# An antibody Fv against the glycine cleavage system H protein

The starting design was an antibody Fv that sat on the glycine cleavage system H protein through all three heavy-chain CDR loops and two light-chain loops.

Target sequence: MADTQAKDGYYYTEKHEWVKVEGDVALIGITDFAQNALGDIVFIDLPKPGKQIKAKDSLGTIESVKAAEDLYSPISGEVVETNATLGSNPQAVNAEPFDTWMVKLKNIQTSELGGLLTAAQYKEYVSKLD

Starting design: VH: QVQLVQSGAEVKKPGSSVKVSCKASGGTFSIPRASWVRQAPGQGLEYLGYIHTNTDDARYNQKFKGRVTITADKSTSTAYMELSSLRSEDTAVYYCARHTSGLFEEKPEFYWGQGTMVTVSS VL: DVVMTQSPLSLPVTLGQPASISCRSSQSLLYNNGNTQLYWFQQRPGQSPRRLIYKVSNRDSGVPDRFSGSGSGTDFTLKISRVEAEDVGVYYCMQGIQALMTFGQGTKLEIK

Predicted structure:
Amino acid sequence: MADTQAKDGYYYTEKHEWVKVEGDVALIGITDFAQNALGDIVFIDLPKPGKQIKAKDSLGTIESVKAAEDLYSPISGEVVETNATLGSNPQAVNAEPFDTWMVKLKNIQTSELGGLLTAAQYKEYVSKLD
Amino acid sequence: QVQLVQSGAEVKKPGSSVKVSCKASGGTFSIPRASWVRQAPGQGLEYLGYIHTNTDDARYNQKFKGRVTITADKSTSTAYMELSSLRSEDTAVYYCARHTSGLFEEKPEFYWGQGTMVTVSS
Amino acid sequence: DVVMTQSPLSLPVTLGQPASISCRSSQSLLYNNGNTQLYWFQQRPGQSPRRLIYKVSNRDSGVPDRFSGSGSGTDFTLKISRVEAEDVGVYYCMQGIQALMTFGQGTKLEIK
Repeated sequence: MADTQAKDGYYYTEKHEWVKVEGDVALIGITDFAQNALGDIVFIDLPKPGKQIKAKDSLGTIESVKAAEDLYSPISGEVVETNATLGSNPQAVNAEPFDTWMVKLKNIQTSELGGLLTAAQYKEYVSKLD
Repeated sequence: QVQLVQSGAEVKKPGSSVKVSCKASGGTFSIPRASWVRQAPGQGLEYLGYIHTNTDDARYNQKFKGRVTITADKSTSTAYMELSSLRSEDTAVYYCARHTSGLFEEKPEFYWGQGTMVTVSS
Repeated sequence: DVVMTQSPLSLPVTLGQPASISCRSSQSLLYNNGNTQLYWFQQRPGQSPRRLIYKVSNRDSGVPDRFSGSGSGTDFTLKISRVEAEDVGVYYCMQGIQALMTFGQGTKLEIK
């Protein structure tokens, strides 16, 4: 099986989203497993700043040349910013999935991280898929 | 349990518009897509389009682009479909559906409304 | 657009006998992770559609085991091992791989 990359210090969902906490905000993106499964990404639909999001709510849609899939939030918060470069360069997610955040949330509750997978747990989870 | 309740039957004249509502209840509003599908009498299912209820992005079947508008009001858990410039061939039952896309889900969610009959006659 | 083509469009069946419905897509419904986005819906007379089968072969909750789905790539089949009176209705395949879904034309199952 192909090795699945995960970054230590990030937290993961079983739907292949990651969250990274930086100070009082959280950055959200998708894993290398997810971008590889989607293929070449051509469009990313994300919520507007100010939107209130609860954990497990949909954040939007990622569309590749082949398919469209929903993106879900790992944690609750208010959208403070979306990554503006993804409007013109959505393929940055394919190239650098762990360095290309999509949504930034404020007013987060770090206690919700306890319900998410660590990097080690996510690698184990992905190794059992198929 | 999720239930979708649509507005009542409508009789319309050619050239007018109709707006059908679809209210979701009984579950978390974590099901992002609200789709509209119609069925003319004795005919098959025809997909009109959807809206993503958290981004308000709406997409339409090319056949109906320009005549159909799909909107949502998250505060009331209600989606709407408006079809303009009605013709007799628009006579159909209009169904809403709430669903996920399902790529990374083992069992995607998919729920149907009861349907709304729209009759277009002079 | 992905075109979904069903055959037959009309399927009269003797009660208790098997039934088989074919669905062909104009392009592969296989996604890169091995999932295939093909769905079957049943519409009984006067009712809304309901999902029978998701992702080719998985029965939805409450669907009897006489219903089975199979296929891969572009060719798919719904089978009913022993048709019962409540199986009368129209059956649709649907692709869920693209943002906009498309349905087959429908297969009307009747007891003859």

Numbering is sequential along each chain. CDR-H1 and CDR-H2 met near target S58, CDR-H3 lay against target E69, and the light chain covered target A37, L38 and A67. Every structure and binding effect described here was computed, not measured.

## Step 1: Heavy S30R+R33Y+F104K

Heavy S30 grazed the target, heavy R33 formed a salt bridge with target D70, and heavy F104 rested against target H16, A34, A37 and E69. With these mutations, predicted binding worsened greatly. The variant could not be placed reliably, but losing both a charge pair and aromatic packing was a plausible cause.

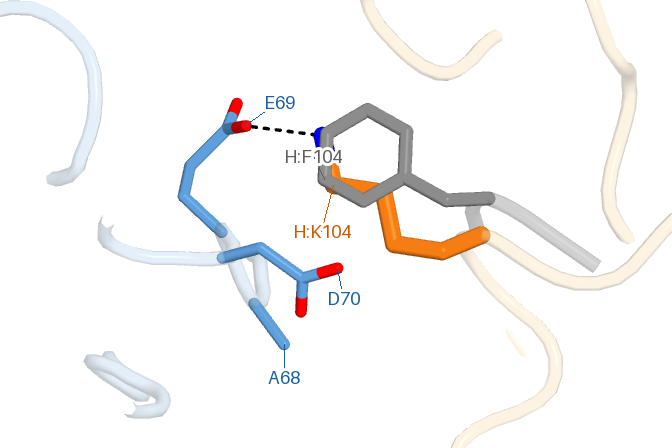
Heavy F104K near target A68, E69 and D70, with the old binder overlaid on the new pose (old side chain gray, new orange, target blue). These views use one predicted model apiece and draw its polar contacts as dashes; the text follows the consensus of the predictions, so the two can differ.

## Step 2: Heavy H52N+N54D

Both original CDR-H2 residues hydrogen-bonded to target S58, and heavy H52 also touched target G60. The variant was a weaker predicted binder than the running best, still the starting design. The S58 bonds survived, but the G60 packing disappeared, and heavy D54 approached target D57, suggesting repulsion between the acids.

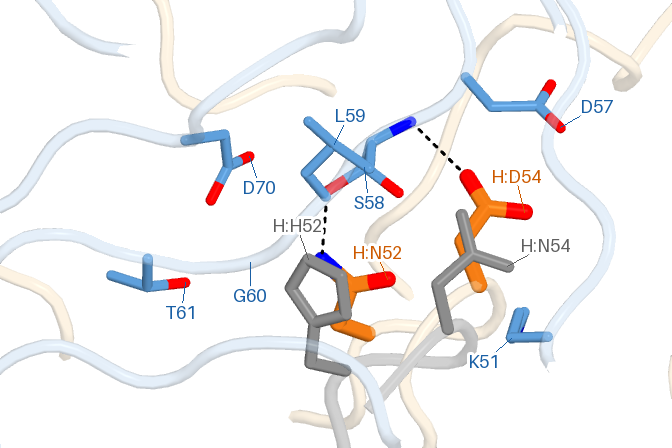
Heavy H52N+N54D beside target K51, D57, S58 and G60.

## Step 3: Heavy N54S+G102A + light I97L

Heavy N54 bonded to the target S58 backbone, heavy G102 brushed target E69, and light I97 touched target A67. The mutations were expected to leave the complex about as stable and were not kept. Light L97 additionally reached target K66, but CDR-H3 lost contacts with target E69 and Y72, perhaps offsetting that gain.

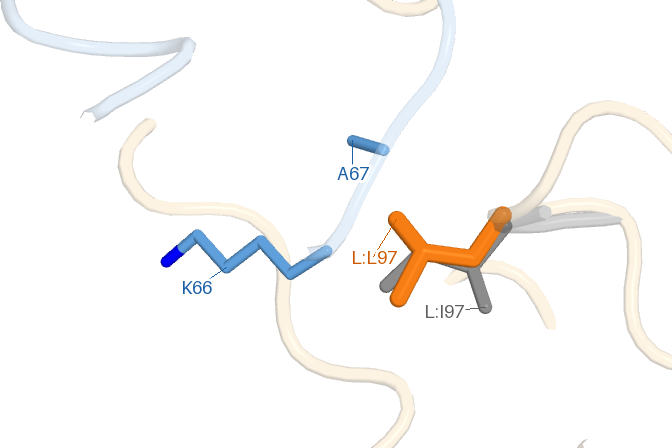
Light I97L beside target K66 and A67.

## Step 4: Heavy T100S + light I97L

Heavy T100, in CDR-H3, skimmed target D70 and Y72, while light I97, in CDR-L3, met target A67 and shared a backbone hydrogen bond with target A68. The variant's predicted affinity came out ahead, making it the running best. Both new residues kept the old contacts, which left the gain unexplained.

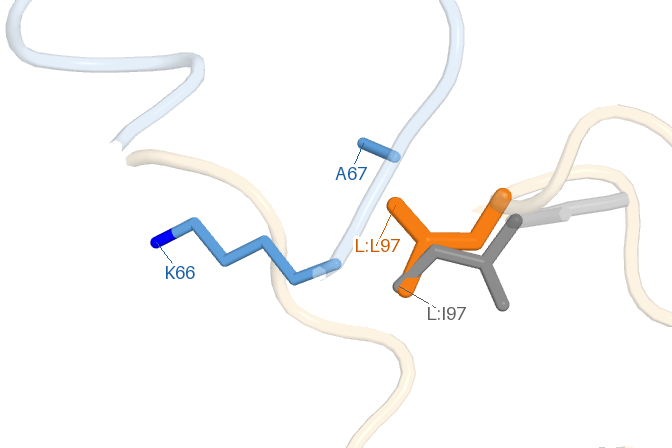
Light I97L with target K66 and A67.

## Step 5: Heavy H52Y+N54I

Besides bonding to target S58, heavy H52 and N54 touched target G60 and K51, respectively. The prediction showed neither clear gain nor loss, so the running best stood. Heavy Y52 bonded to the target G60 backbone and heavy I54 met target I53 and L59, possibly compensating for the lost bonds.

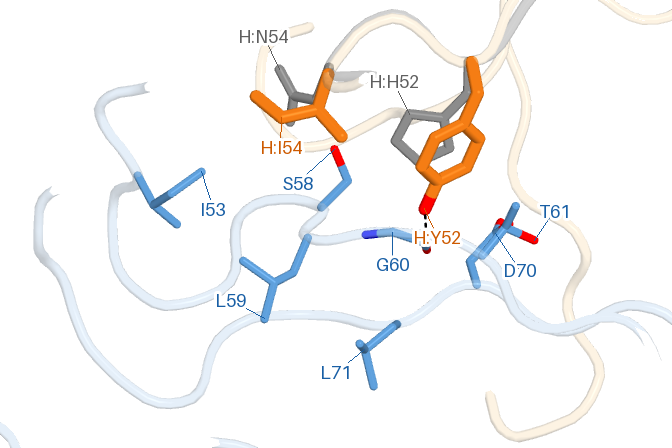
Heavy H52Y+N54I among target I53, S58, L59, G60 and T61.

## Step 6: Heavy R33G+T55K

Heavy R33 paired with target D70, while heavy T55 hydrogen-bonded to target D45 and lay against target L46 and P47. Modelled binding worsened sharply. Heavy K55 formed a salt bridge with target D45, but the glycine made no lasting contact. The new charge pair apparently could not replace the lost pair and packing.

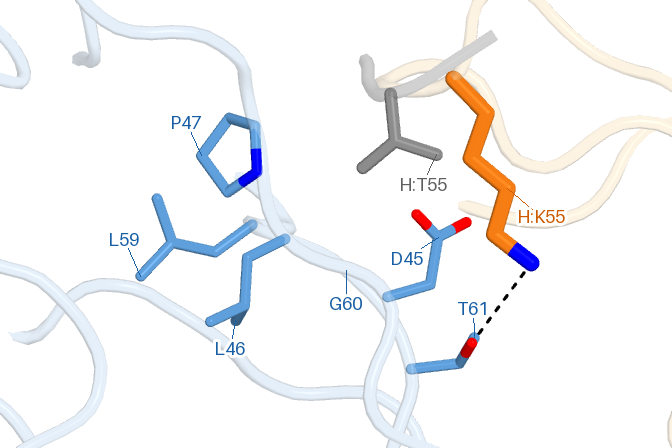
Heavy T55K near target D45, L46, P47 and T61.

## Step 7: Heavy F104L+E105L + light Y31W

Heavy F104 touched target H16, A34, A37 and E69, heavy E105 paired with target K15, and light Y31 bonded to the target L38 backbone. The variant was a much weaker predicted binder. Heavy L104 missed both alanines, heavy L105 gave up the salt bridge to heavy E106, and light W31 lost the hydrogen bond. Reduced packing probably contributed, though no mutation was isolated.

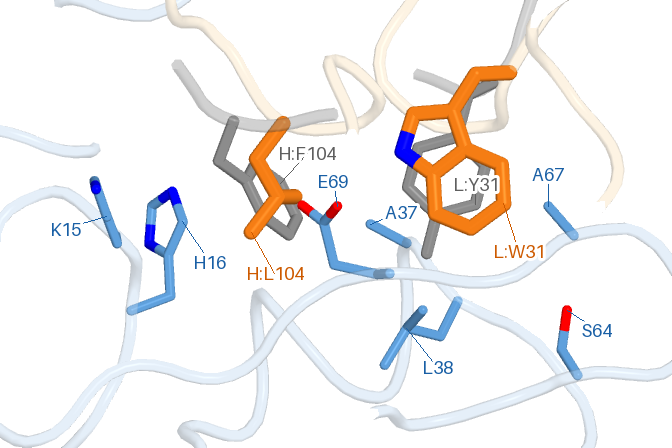
Heavy F104L + light Y31W near target H16, A37, L38 and E69.

## Step 8: Heavy H52Y+F104S + light Y31W

Heavy H52 bonded to target S58, while heavy F104 and light Y31 both leaned on target A37. These mutations were expected to weaken the complex severely. No dependable pose emerged. Heavy H52Y had been tolerated in step 5, so suspicion fell on the other two changes, including the exchange of a hydrophobic ring for small, polar serine.

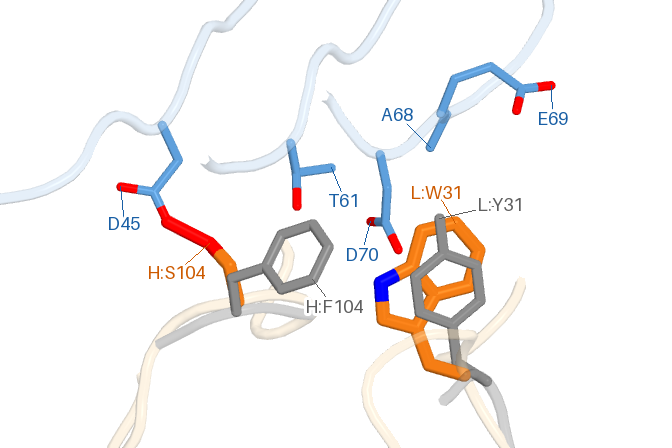
Heavy F104S + light Y31W, with the old binder overlaid on the new pose and target D45, T61, A68, E69 and D70 drawn.

## Step 9: Light Y31F

Light Y31, in CDR-L1, covered target A37, L38 and A67 and hydrogen-bonded to the L38 backbone. The variant's computed affinity came out far ahead, and it became the running best. Phenylalanine kept the packing without the bond. This nonpolar patch probably suited a plain ring, because burying a hydroxyl can cost more in lost hydration than one hydrogen bond repays.

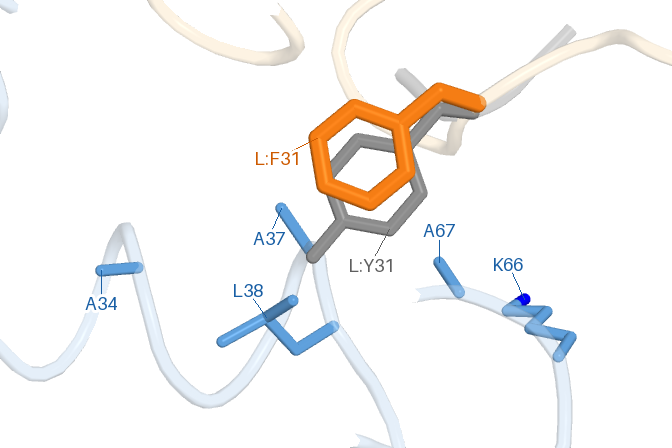
Light Y31F against target A37, L38 and A67.

## Step 10: Heavy N54S + light N32L

Heavy N54 hydrogen-bonded to target D57 and S58, and light N32 to target A37 and K66. Predicted binding was about level, and the pair was set aside. Heavy S54 still bonded to target S58, while light L32 rested on target F33 and A37, seemingly an even trade of polar contacts for nonpolar ones.

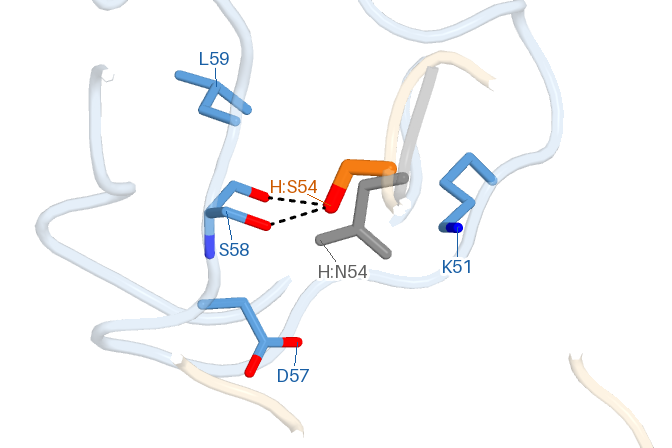
Heavy N54S beside target K51, D57 and S58.

## Step 11: Heavy S30N

Heavy S30, in CDR-H1, only grazed target K56, D57 and Y72. With asparagine there, modelled binding held, and the running best stayed. Heavy N30 reached target K56 and bonded to the target D57 backbone, contacts that perhaps merely replaced those with water.

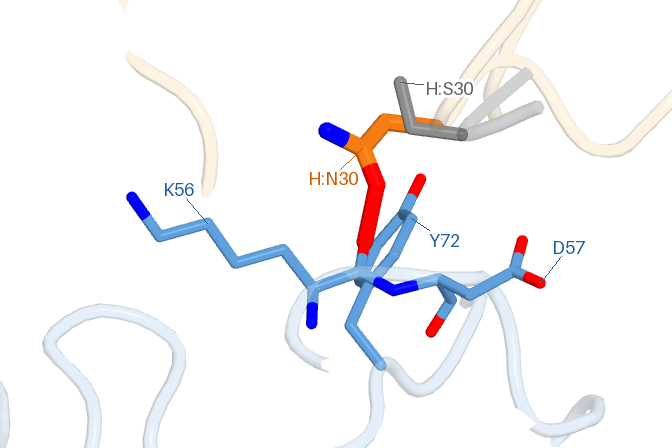
Heavy S30N near target K56, D57 and Y72.

## Step 12: Heavy T55Y + light F31W+N32W

Heavy T55 sat against target D45, L46 and P47, and both light residues touched target A37. The variant was predicted to be a far weaker binder. The larger rings touched more residues, but hydrogen bonds to target D45, A37 and E69 were lost. Their bulk may have disturbed the fit.

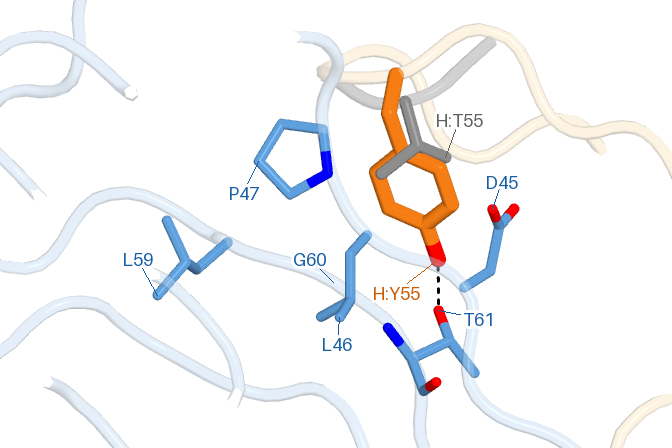
Heavy T55Y among target D45, L46, P47, L59 and T61.

## Step 13: Heavy F29S+S30N

Heavy F29 leaned on target D57, which heavy S30 scarcely reached. The mutations were expected to leave binding essentially unchanged and were not retained. Heavy S29 bonded to target D57 and S58, and the heavy N30 backbone to target Y72, possibly balancing contacts lost by heavy P32 and N54.

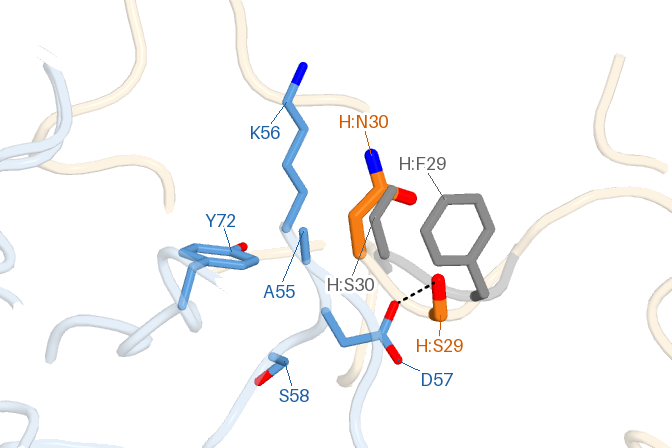
Heavy F29S+S30N beside target D57, S58 and Y72.

## Step 14: Heavy S30N+G102A + light N33P

All three original residues made only glancing contact: heavy S30 near target K56, heavy G102 near target E69, and light N33 near target A37. Predicted affinity came out ahead, giving a new running best. Heavy N30 and A102 both packed against target Y72, while light P33 made no persistent contact. Alanine and proline may also have stiffened their loops. Heavy S30N alone had been neutral, as had a variant containing heavy G102A, so the credit belonged to the combination.

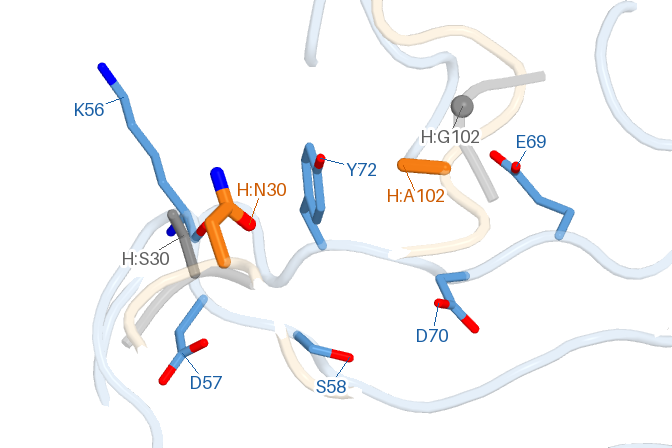
Heavy S30N+G102A around target K56, D57, E69 and Y72.

## What the target wants from a binder

The step 14 variant was the best overall, far ahead of the start in predicted binding. It carried heavy S30N+T100S+G102A and light Y31F+N33P+I97L.

Final design: VH: QVQLVQSGAEVKKPGSSVKVSCKASGGTFNIPRASWVRQAPGQGLEYLGYIHTNTDDARYNQKFKGRVTITADKSTSTAYMELSSLRSEDTAVYYCARHSSALFEEKPEFYWGQGTMVTVSS VL: DVVMTQSPLSLPVTLGQPASISCRSSQSLLFNPGNTQLYWFQQRPGQSPRRLIYKVSNRDSGVPDRFSGSGSGTDFTLKISRVEAEDVGVYYCMQGLQALMTFGQGTKLEIK

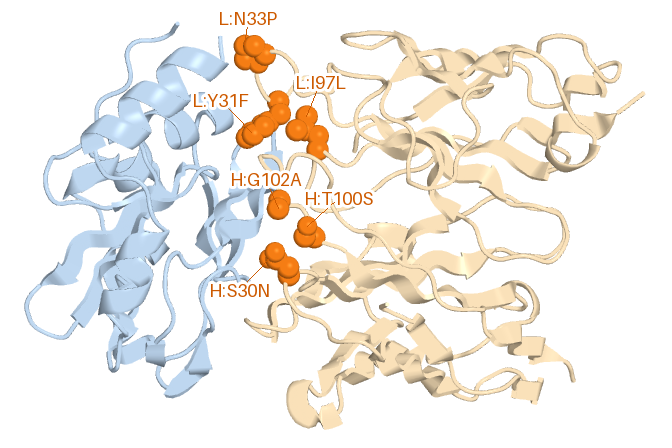
The final complex, with the target pale blue, the binder pale orange and side chains that differ from the start as orange spheres.

The predictions favored phenylalanines at light 31 and heavy 104, covering the nonpolar surface around target A37, with the clearest evidence at light 31. The favored design also kept salt bridges from heavy R33, R59 and E105 to target D70, E63 and K15, respectively, although heavy R59 was never varied. Compact, polar heavy T55 met target D45, aliphatic light L97 met target A67, and heavy N30 and A102 met target Y72. Heavy 52 and 54 tolerated several uncharged alternatives.

The predictions disfavored combinations that removed heavy R33 or F104, put an acid at heavy 54, enlarged heavy 55, or placed tryptophan at light 31. Additional contacts alone did not reliably improve predicted binding.